Antibody mutants against a ChrR-like cupin domain-containing protein

The target is a ChrR-like cupin domain-containing protein from the Terrabacteria group: MAYRYILDLQQEATIQAKEVVSRLLHREGGVRTRIFAFDAGQELAAHSAAHPAILQVLSGQGRLTLGEAKPGTWVHMPAGLVHAIRAESPLTLLLISLPKE

The starting antibody Fv, with heavy (H:) and light (L:) chains each numbered sequentially, is: VH: QVQLVQSGAEVKKPGSSVKVSCKASGGTFDNYIYSWVRQAPGQGLEYLGYIISFVDMENYNEKFKGRVTITADKSTSTAYMELSSLRSEDTAVYYCARHLFTQFPDRPYENVWGQGTMVTVSS VL: DVVMTQSPLSLPVTLGQPASISCRSSQSLIYQGVETEFNWFQQRPGQSPRRLIYKISNRDSGVPDRFSGSGSGTDFTLKISRVEAEDVGVYYCMQFNGSAYTFGQGTKLEIK

Structure prediction before any mutation:
Amino acid sequence: MAYRYILDLQQEATIQAKEVVSRLLHREGGVRTRIFAFDAGQELAAHSAAHPAILQVLSGQGRLTLGEAKPGTWVHMPAGLVHAIRAESPLTLLLISLPKE
Amino acid sequence: QVQLVQSGAEVKKPGSSVKVSCKASGGTFDNYIYSWVRQAPGQGLEYLGYIISFVDMENYNEKFKGRVTITADKSTSTAYMELSSLRSEDTAVYYCARHLFTQFPDRPYENVWGQGTMVTVSS
Amino acid sequence: DVVMTQSPLSLPVTLGQPASISCRSSQSLIYQGVETEFNWFQQRPGQSPRRLIYKISNRDSGVPDRFSGSGSGTDFTLKISRVEAEDVGVYYCMQFNGSAYTFGQGTKLEIK
């Protein structure tokens, strides 16, 4: 039986000065899980995807297209929704891309 | 501060392929969209496609789908565009561009273009 | 696919006079209450394109204040309040809807 076990997601990506660090943690069954670590002021380009996704903030503060990003923020993004995120403090988040419907 | 440096001009025969490189300096490579645009002599700008490496996505203009391949190599901070089955009408200057499209009103977008690569397709 | 249509395609202007360029999209550039990207680019003779206006109305760094952008939905306008010799070139509108990137045909601005 194969499984992926991560005791502490925040250990998987370290904030790097003036960077956005991303890492694919797991891919199976059309689900992809990435972790992102942003230095303050960093931003990912606005885009949309053919797959729906879930965004979960783990630590830090930032802004999403749709509102504030802080620890505990959870967002479901349907396919085709243009979205972006910008870190206002060092920010760590999880992005789970889901299968097409 | 940020620069995109493209590979040099190429002369190609019909039916061959060309691969143009675009090396980014400055800033993080992964948090941008890298796009490719061409301009035939005396013509307007024509979009070929883009890559978004931070979510493993590519998108191509349907006109070029099947002939264009866009890739990126994070270890060298370089984006690539390959156009196959070349024809004389593919003669153009090929530009790469790096975009940070933001949806936040208090931040200007980042948009940087390479110097262009002339590709001449002739018999 | 989103089609961007510019008018006029050729714009001869007397120095010091205003100029106006229209761009119309085939689809609204507002999606689920969120604006998609709409930009204006300038290409001077022999140069790479450079961005002038981003997000419809915001001037890019180093762009003179005689350039302004406006519009919403499907209709967009670039205005130059007083044309100068350095403004000669081709102007393109562009949209990015998160998936596809399209340019207008270009408007060639010339001094009469």
């Amino acid at each position: 039986m194969a499984y992926r076990y991560i005791l502490d997601l925040q250990q998987e990506a370290t904030i790097q000065a003036k960077e956005v660090v991303s890492r694919l943690l797991h891919r199976e069954g059309g689900v992809r899980t990435r972790i992102f670590a942003f230095d303050a002021g960093q931003e990912l380009a606005a885009h949309s995807a053919a797959h729906p996704a879930i965004l979960q903030v783990l630590s830090g503060q930032g802004r999403l297209t749709l509102g504030e990003a802080k620890p505990g923020t959870w967002v479901h993004m349907p396919a085709g929704l243009v979205h972006a995120i910008r870190a206002e403090s060092p920010l760590t988040l999880l992005l789970i891309s889901l299968p097409k419907e | 501060q940020v620069q995109l440096v493209q590979s040099g001009a190429e002369v190609k025969k019909p039916g061959s392929s060309v691969k143009v490189s675009c090396k980014a300096s400055g800033g993080t490579f992964d948090n941008y969209i890298y796009s490719w645009v061409r301009q035939a002599p005396g013509q307007g700008l024509e979009y070929l496609g883009y890559i978004i490496s931070f979510v493993d996505m590519e998108n191509y203009n349907e006109k070029f789908k099947g002939r264009v391949t866009i890739t990126a190599d994070k270890s060298t901070s370089t984006a690539y565009m390959e156009l196959s089955s070349l024809r004389s009408e593919d003669t153009a200057v090929y530009y790469c561009a790096r975009h940070l499209f933001t949806q936040f009103p208090d931040r200007p977008y980042e948009n940087v273009w390479g110097q262009g690569t002339m590709v001449t397709v002739s018999s | 696919d989103v089609v961007m249509t510019q008018s006029p395609l050729s714009l001869p202007v007397t120095l010091g006079q205003p100029a106006s360029i229209s761009c119309r999209s085939s689809q609204s550039l507002i999606y689920q209450g969120v604006e998609t990207e709409f930009n204006w680019f300038q290409q001077r003779p022999g140069q790479s394109p450079r961005r002038l206006i981003y997000k419809i109305s915001n001037r890019d760094s180093g762009v003179p204040d005689r350039f302004s952008g406006s519009g919403s939905g499907t209709d967009f306008t670039l205005k130059i309040s007083r044309v100068e010799a350095e403004d000669v070139g081709v102007y393109y509108c562009m949209q990015f809807n998160g998936s596809a990137y399209t340019f207008g045909q270009g408007t060639k601005l010339e001094i009469k």

All structures and binding effects here are a model's educated guesses, and none has been measured.

H:Asn31Met would impair recognition of the target. True?

Prediction: True, recognition would suffer. In CDR-H1, the asparagine rests against target Val20 and Leu44 and hydrogen-bonds to the backbones of Glu43 and Ala45. With methionine, the antibody cannot be placed reliably, perhaps because this spot needs a small polar side chain.

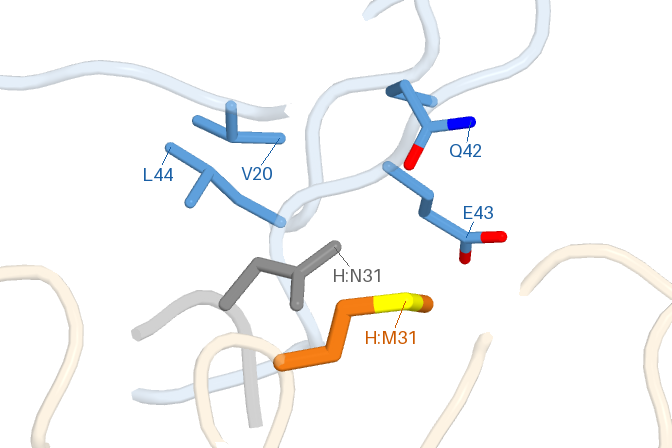
H:Asn31Met near target Val20, Glu43 and Leu44, with the old side chain gray, the new one orange and target residues blue. The close-ups each come from a single predicted structure, whose polar contacts are dashed; a bond that most other predictions lack is treated as absent in the text.

Weaker or stronger: the binder with H:Asp30Lys/L:Val34Leu/L:Phe96Ala?

Prediction: Weaker. H:Asp30 has no lasting contact, while L:Val34 and L:Phe96 only graze target Thr65 and Ala46. The mutant's placement is uncertain, and these sparse contacts do not explain the loss.

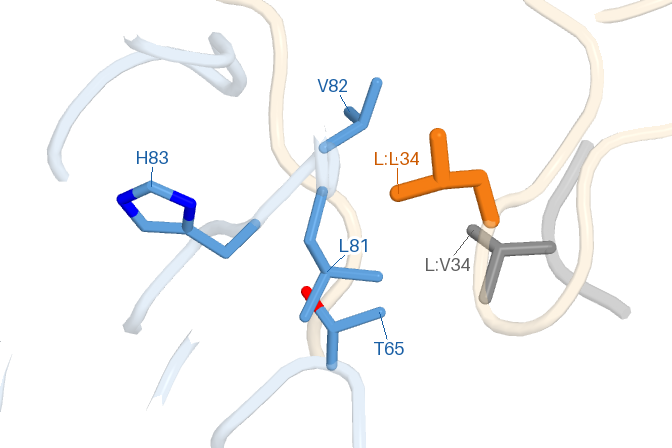
L:Val34Leu, laid onto the earlier pose, near target Thr65 and Val82.

What verdict would you give H:Asn31Tyr for binding the target?

Prediction: Unfavourable; modelled binding goes down. Again no dependable pose emerges. The bulky ring probably cannot reproduce asparagine's hydrogen bond to the target Glu43 backbone.

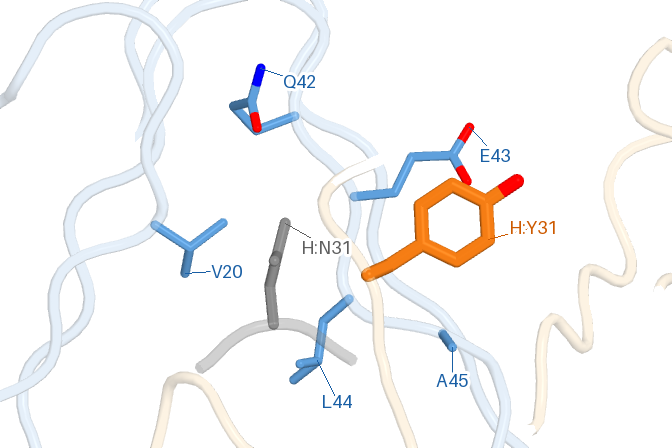
H:Asn31Tyr near target Val20, Glu43 and Leu44.

For binding, is H:Asn31His/H:Arg107Trp/L:Phe96Ile an upgrade or a downgrade?

Prediction: A steep downgrade. Besides the asparagine, this removes a CDR-H3 arginine that pairs with target Glu43 and bonds to the Gly41 backbone. Tryptophan lacks that charge, but with three swaps and no trustworthy pose, blame cannot be assigned.

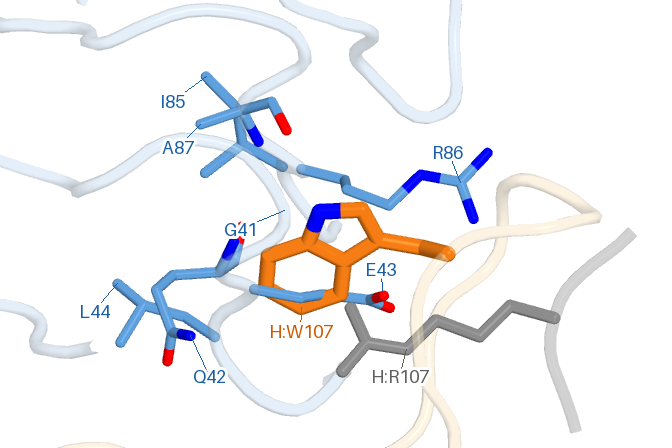
H:Arg107Trp, laid onto the earlier pose, near target Gly41, Glu43 and Arg86.

H:Ile33Thr/H:Phe54Tyr/H:Asp106Ser would impair recognition. True?

Prediction: Not true; recognition stays about steady. The antibody shifts, H:Thr33 loses target Ala45, H:Tyr54 only brushes Leu44, and the salt bridges to target Arg86 and Arg34 disappear. Why this costs so little is unclear. The start remains the best design so far.

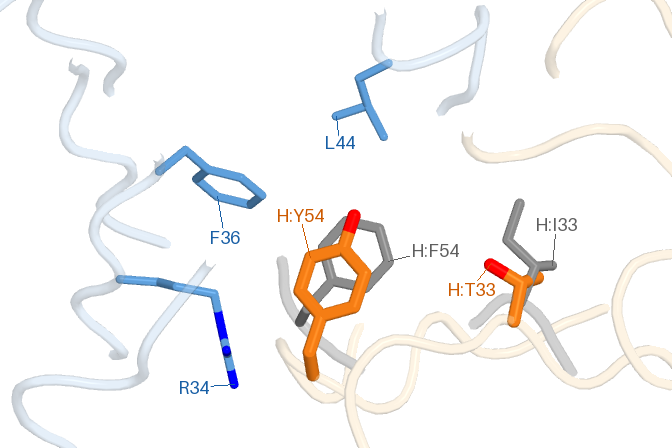
H:Phe54Tyr and H:Ile33Thr with target Arg34, Phe36 and Leu44, the old binder laid onto the new pose.

Weaker or stronger: the binder with H:Thr102Val/H:Gln103Lys?

Prediction: Stronger, and both CDR-H3 swaps are kept. As the pose shifts, H:Val102 trades threonine's hydrogen bond to target Glu43 for nonpolar contact with Val20 and Leu44. H:Lys103 leaves glutamine's site around target Thr65 to lie along Glu43 and Ala45, pairing backbones with Glu43. Either swap could drive the gain.

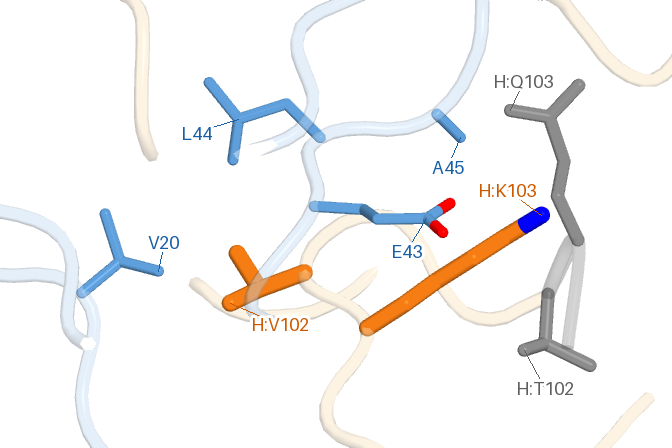
H:Thr102Val and H:Gln103Lys with target Val20, Glu43, Leu44 and Ala45, the old binder laid onto the new pose.

What verdict would you give H:Phe54Trp?

Prediction: Unfavourable; expected binding drops. This CDR-H2 ring keeps its neighbours, target Val20, Ser22, Phe36 and Leu44, and adds Val21. However, its backbone hydrogen bond moves from Ser22 to Arg34, and CDR-H3 loses contacts, suggesting that the extra bulk disturbs the fit.

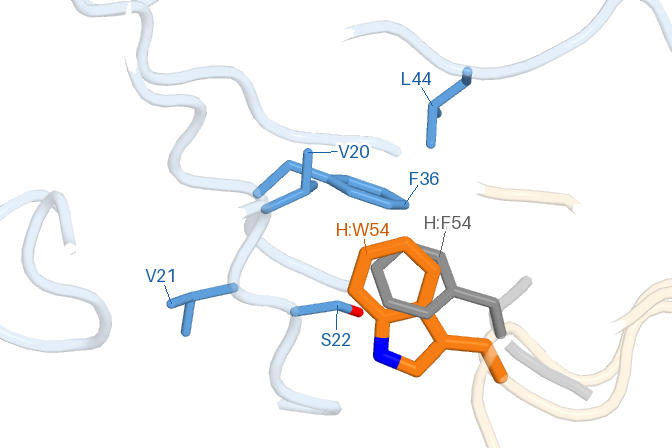
H:Phe54Trp among target Val20, Val21, Ser22, Phe36 and Leu44.

Is H:Phe54Leu/H:Val102Ile an upgrade or a downgrade?

Prediction: An upgrade, and both carry forward. H:Leu54 retains the packing and backbone bond at target Ser22 but sheds the ring's other contacts, while H:Ile102 keeps Val20 and loses Leu44. The contacts alone do not explain the improvement.

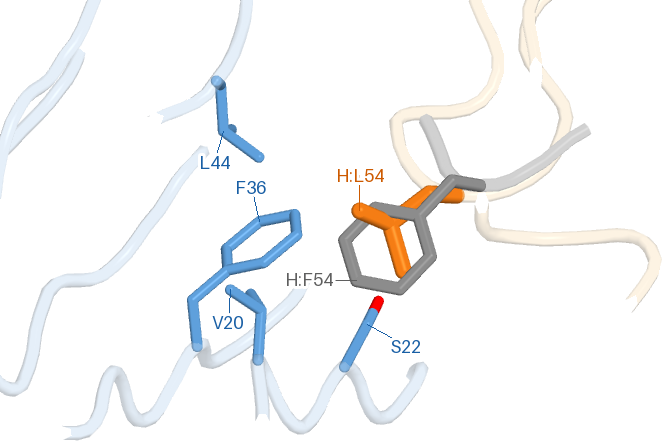
H:Phe54Leu near target Val20, Ser22, Phe36 and Leu44.

H:Phe104Ser would impair recognition. True?

Prediction: Not true; recognition would improve, so serine stays. Phenylalanine leans on target Gln42, whereas serine only skims Gly41 and Gln42. H:Arg107 now hydrogen-bonds to Gln42 and H:Asp106 meets target Lys18, so removing the ring may let these polar groups approach.

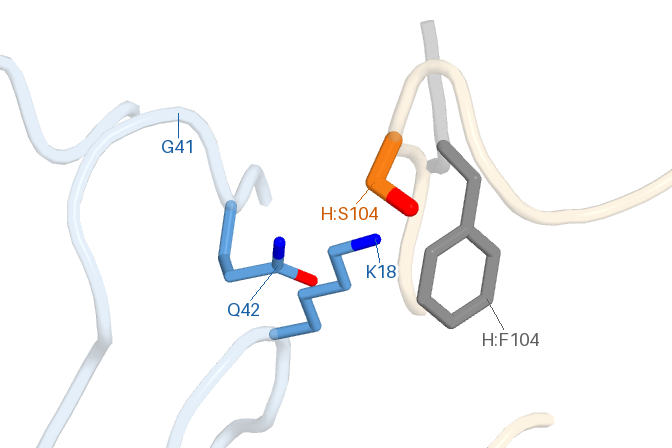
H:Phe104Ser near target Lys18, Gly41 and Gln42.

Weaker or stronger: the binder with H:Tyr50Asp/H:Ser104Glu?

Prediction: Much weaker. The tyrosine's hydrogen bond to the target Ser48 backbone disappears, and the glutamate hardly reaches Lys18 or Gln42. The antibody shifts, losing further contacts with target His47, Ser48 and Lys18. Neither new charge appears to find a firm partner.

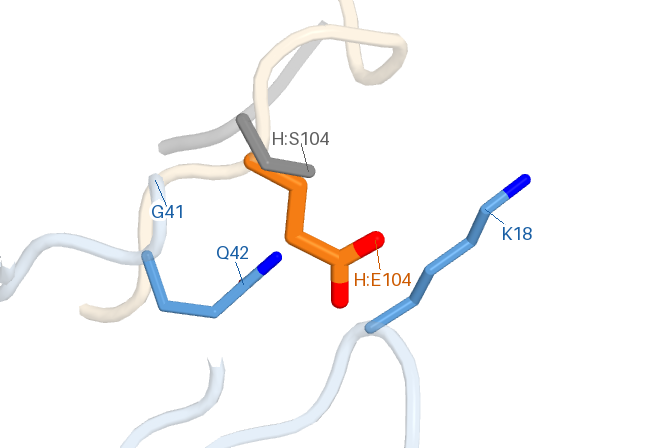
H:Ser104Glu near target Lys18, Gly41 and Gln42.

What verdict would you give H:Lys103Thr/H:Ser104Gly?

Prediction: Unfavourable; computed binding falls. Threonine hydrogen-bonds to target Glu43 and keeps the backbone pairing, but lacks lysine's salt bridge to Glu43 and its packing along Glu43 and Ala45. Glycine makes only glancing contact and may loosen the loop.

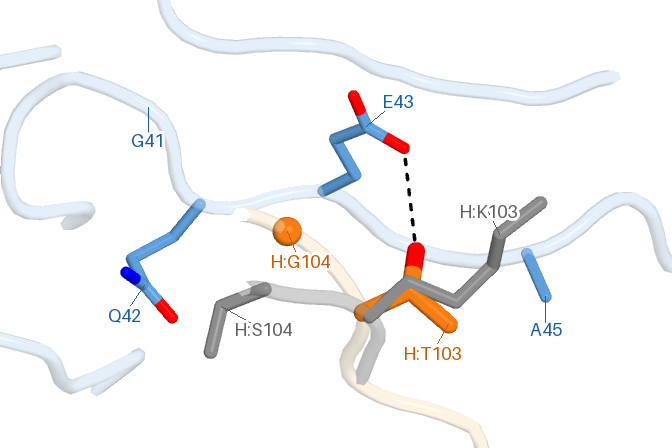
H:Lys103Thr and H:Ser104Gly near target Gly41, Glu43 and Ala45.

Is H:Lys103Gly alone an upgrade or a downgrade?

Prediction: A downgrade. The backbone bond to target Glu43 survives, but the packing and salt bridge go, suggesting that the lysine side chain itself contributes.

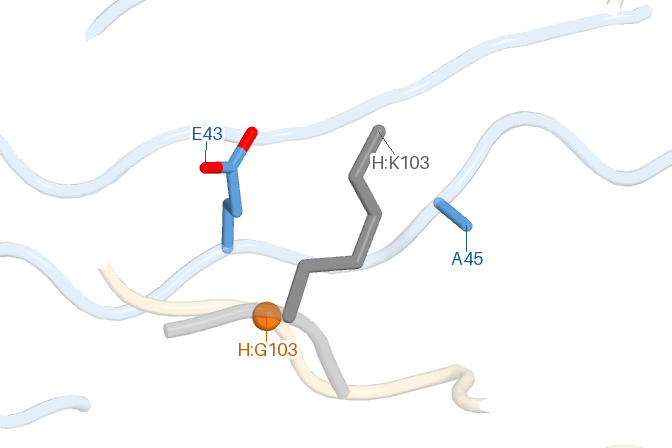
H:Lys103Gly beside target Glu43 and Ala45.

H:Met57Val would impair recognition. True?

Prediction: Not true; recognition would improve, and valine joins the best design so far. Methionine reaches from CDR-H2 to target His47, Ala49, His83 and Leu95, while valine meets only Ala49. H:Asp56 gains a salt bridge to target Arg32, so the compact side chain may seat the loop better.

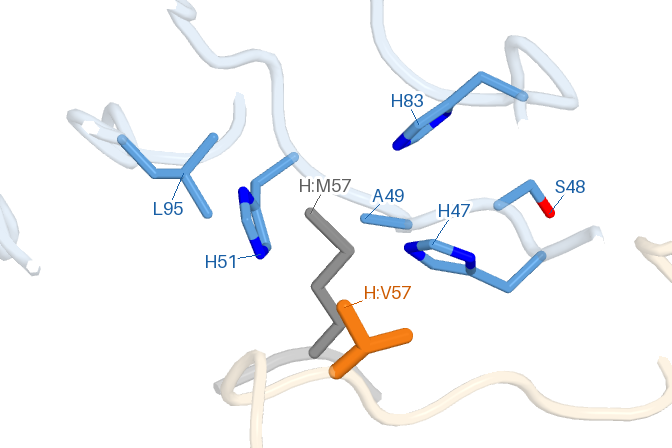
H:Met57Val near target His47, Ala49, His83 and Leu95.

Weaker or stronger: the binder with H:Asn59Tyr/H:Ile102Val/L:Phe96Glu?

Prediction: Stronger, and all three are kept. H:Val102 holds target Val20 as isoleucine does, while H:Tyr59 and L:Glu96 make no persistent contact. Target Ser48 loses hydrogen bonds from H:Asn59 and H:Tyr50 but gains a bond from the L:Gly98 backbone. The source of the gain is unclear.

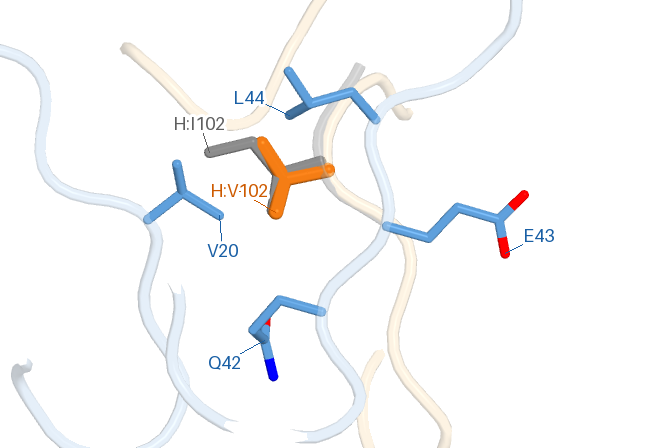
H:Ile102Val near target Val20 and Leu44.

What verdict would you give H:Lys103Pro/H:Tyr109Asp?

Prediction: Unfavourable; modelled binding declines. Proline, which has no backbone amide hydrogen, still touches target Glu43 but loses the backbone pairing and the Ala45 contact. Neither H:Tyr109 nor its replacement engages the target steadily, though that swap could act indirectly.

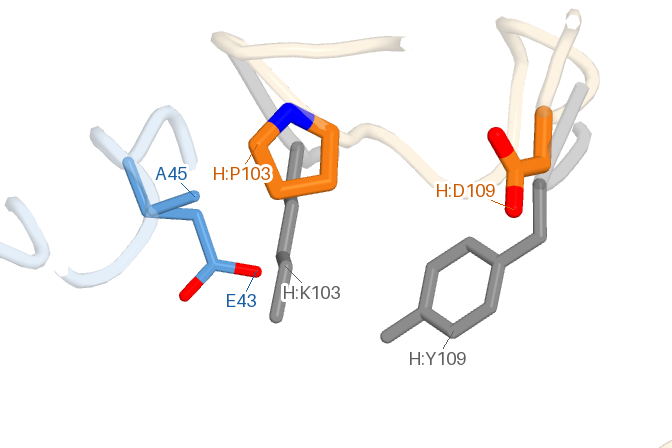
H:Lys103Pro and H:Tyr109Asp with target Glu43 and Ala45.

Is H:Leu54Phe/L:Tyr31Arg an upgrade or a downgrade?

Prediction: A downgrade. Phenylalanine adds target Phe36 and Leu44 but loses the backbone bond to Ser22. In CDR-L1, arginine only grazes target Val82, where tyrosine packs, and L:Gly98 lets go of Ser48. These losses may outweigh the added contacts.

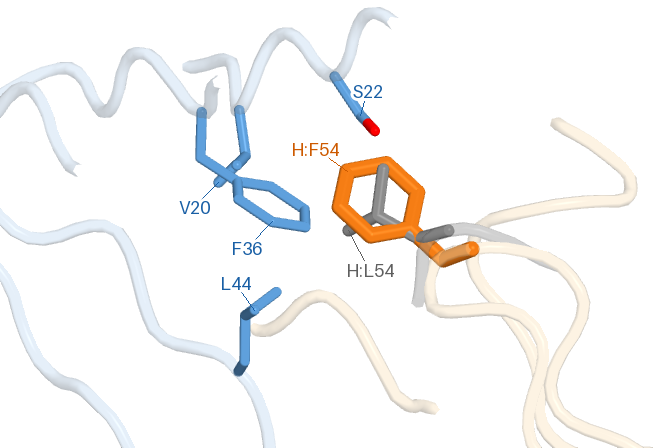
H:Leu54Phe near target Val20, Ser22, Phe36 and Leu44.

Which design is best overall?

It carries H:Phe54Leu/H:Met57Val/H:Asn59Tyr/H:Thr102Val/H:Gln103Lys/H:Phe104Ser/L:Phe96Glu and is predicted to bind far better than the start, with a confidently modelled interface. Its sequence is: VH: QVQLVQSGAEVKKPGSSVKVSCKASGGTFDNYIYSWVRQAPGQGLEYLGYIISLVDVEYYNEKFKGRVTITADKSTSTAYMELSSLRSEDTAVYYCARHLFVKSPDRPYENVWGQGTMVTVSS VL: DVVMTQSPLSLPVTLGQPASISCRSSQSLIYQGVETEFNWFQQRPGQSPRRLIYKISNRDSGVPDRFSGSGSGTDFTLKISRVEAEDVGVYYCMQENGSAYTFGQGTKLEIK

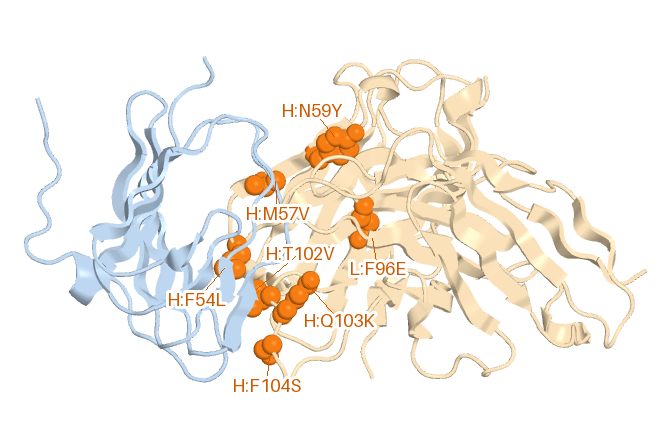
The whole final complex, with the target pale blue, the binder pale orange and side chains that differ from the start as orange spheres.

What does this target want from a binder?

The predictions favour modest nonpolar side chains: H:Leu54 and H:Val102 against target Val20, and H:Val57 against Ala49. They also favour a long lysine at H:103 along target Glu43, and serine over phenylalanine at H:104. Backbone hydrogen bonds tie H:Leu54, H:Phe101, H:Lys103 and L:Gly98 to target Ser22, Ala45, Glu43 and Ser48, respectively. Around them, H:Asp56 and H:Asp106 pair with target Arg34 and Lys18, H:Arg107 bonds to Gln42, and L:Tyr31 covers Val82.

The predictions argue against tryptophan at H:54, shortening H:Lys103 and, at least in the starting pose, enlarging H:Asn31. Acids at H:50 and H:104 together fare especially badly. A side chain that touches more of this target is not necessarily predicted to bind it better.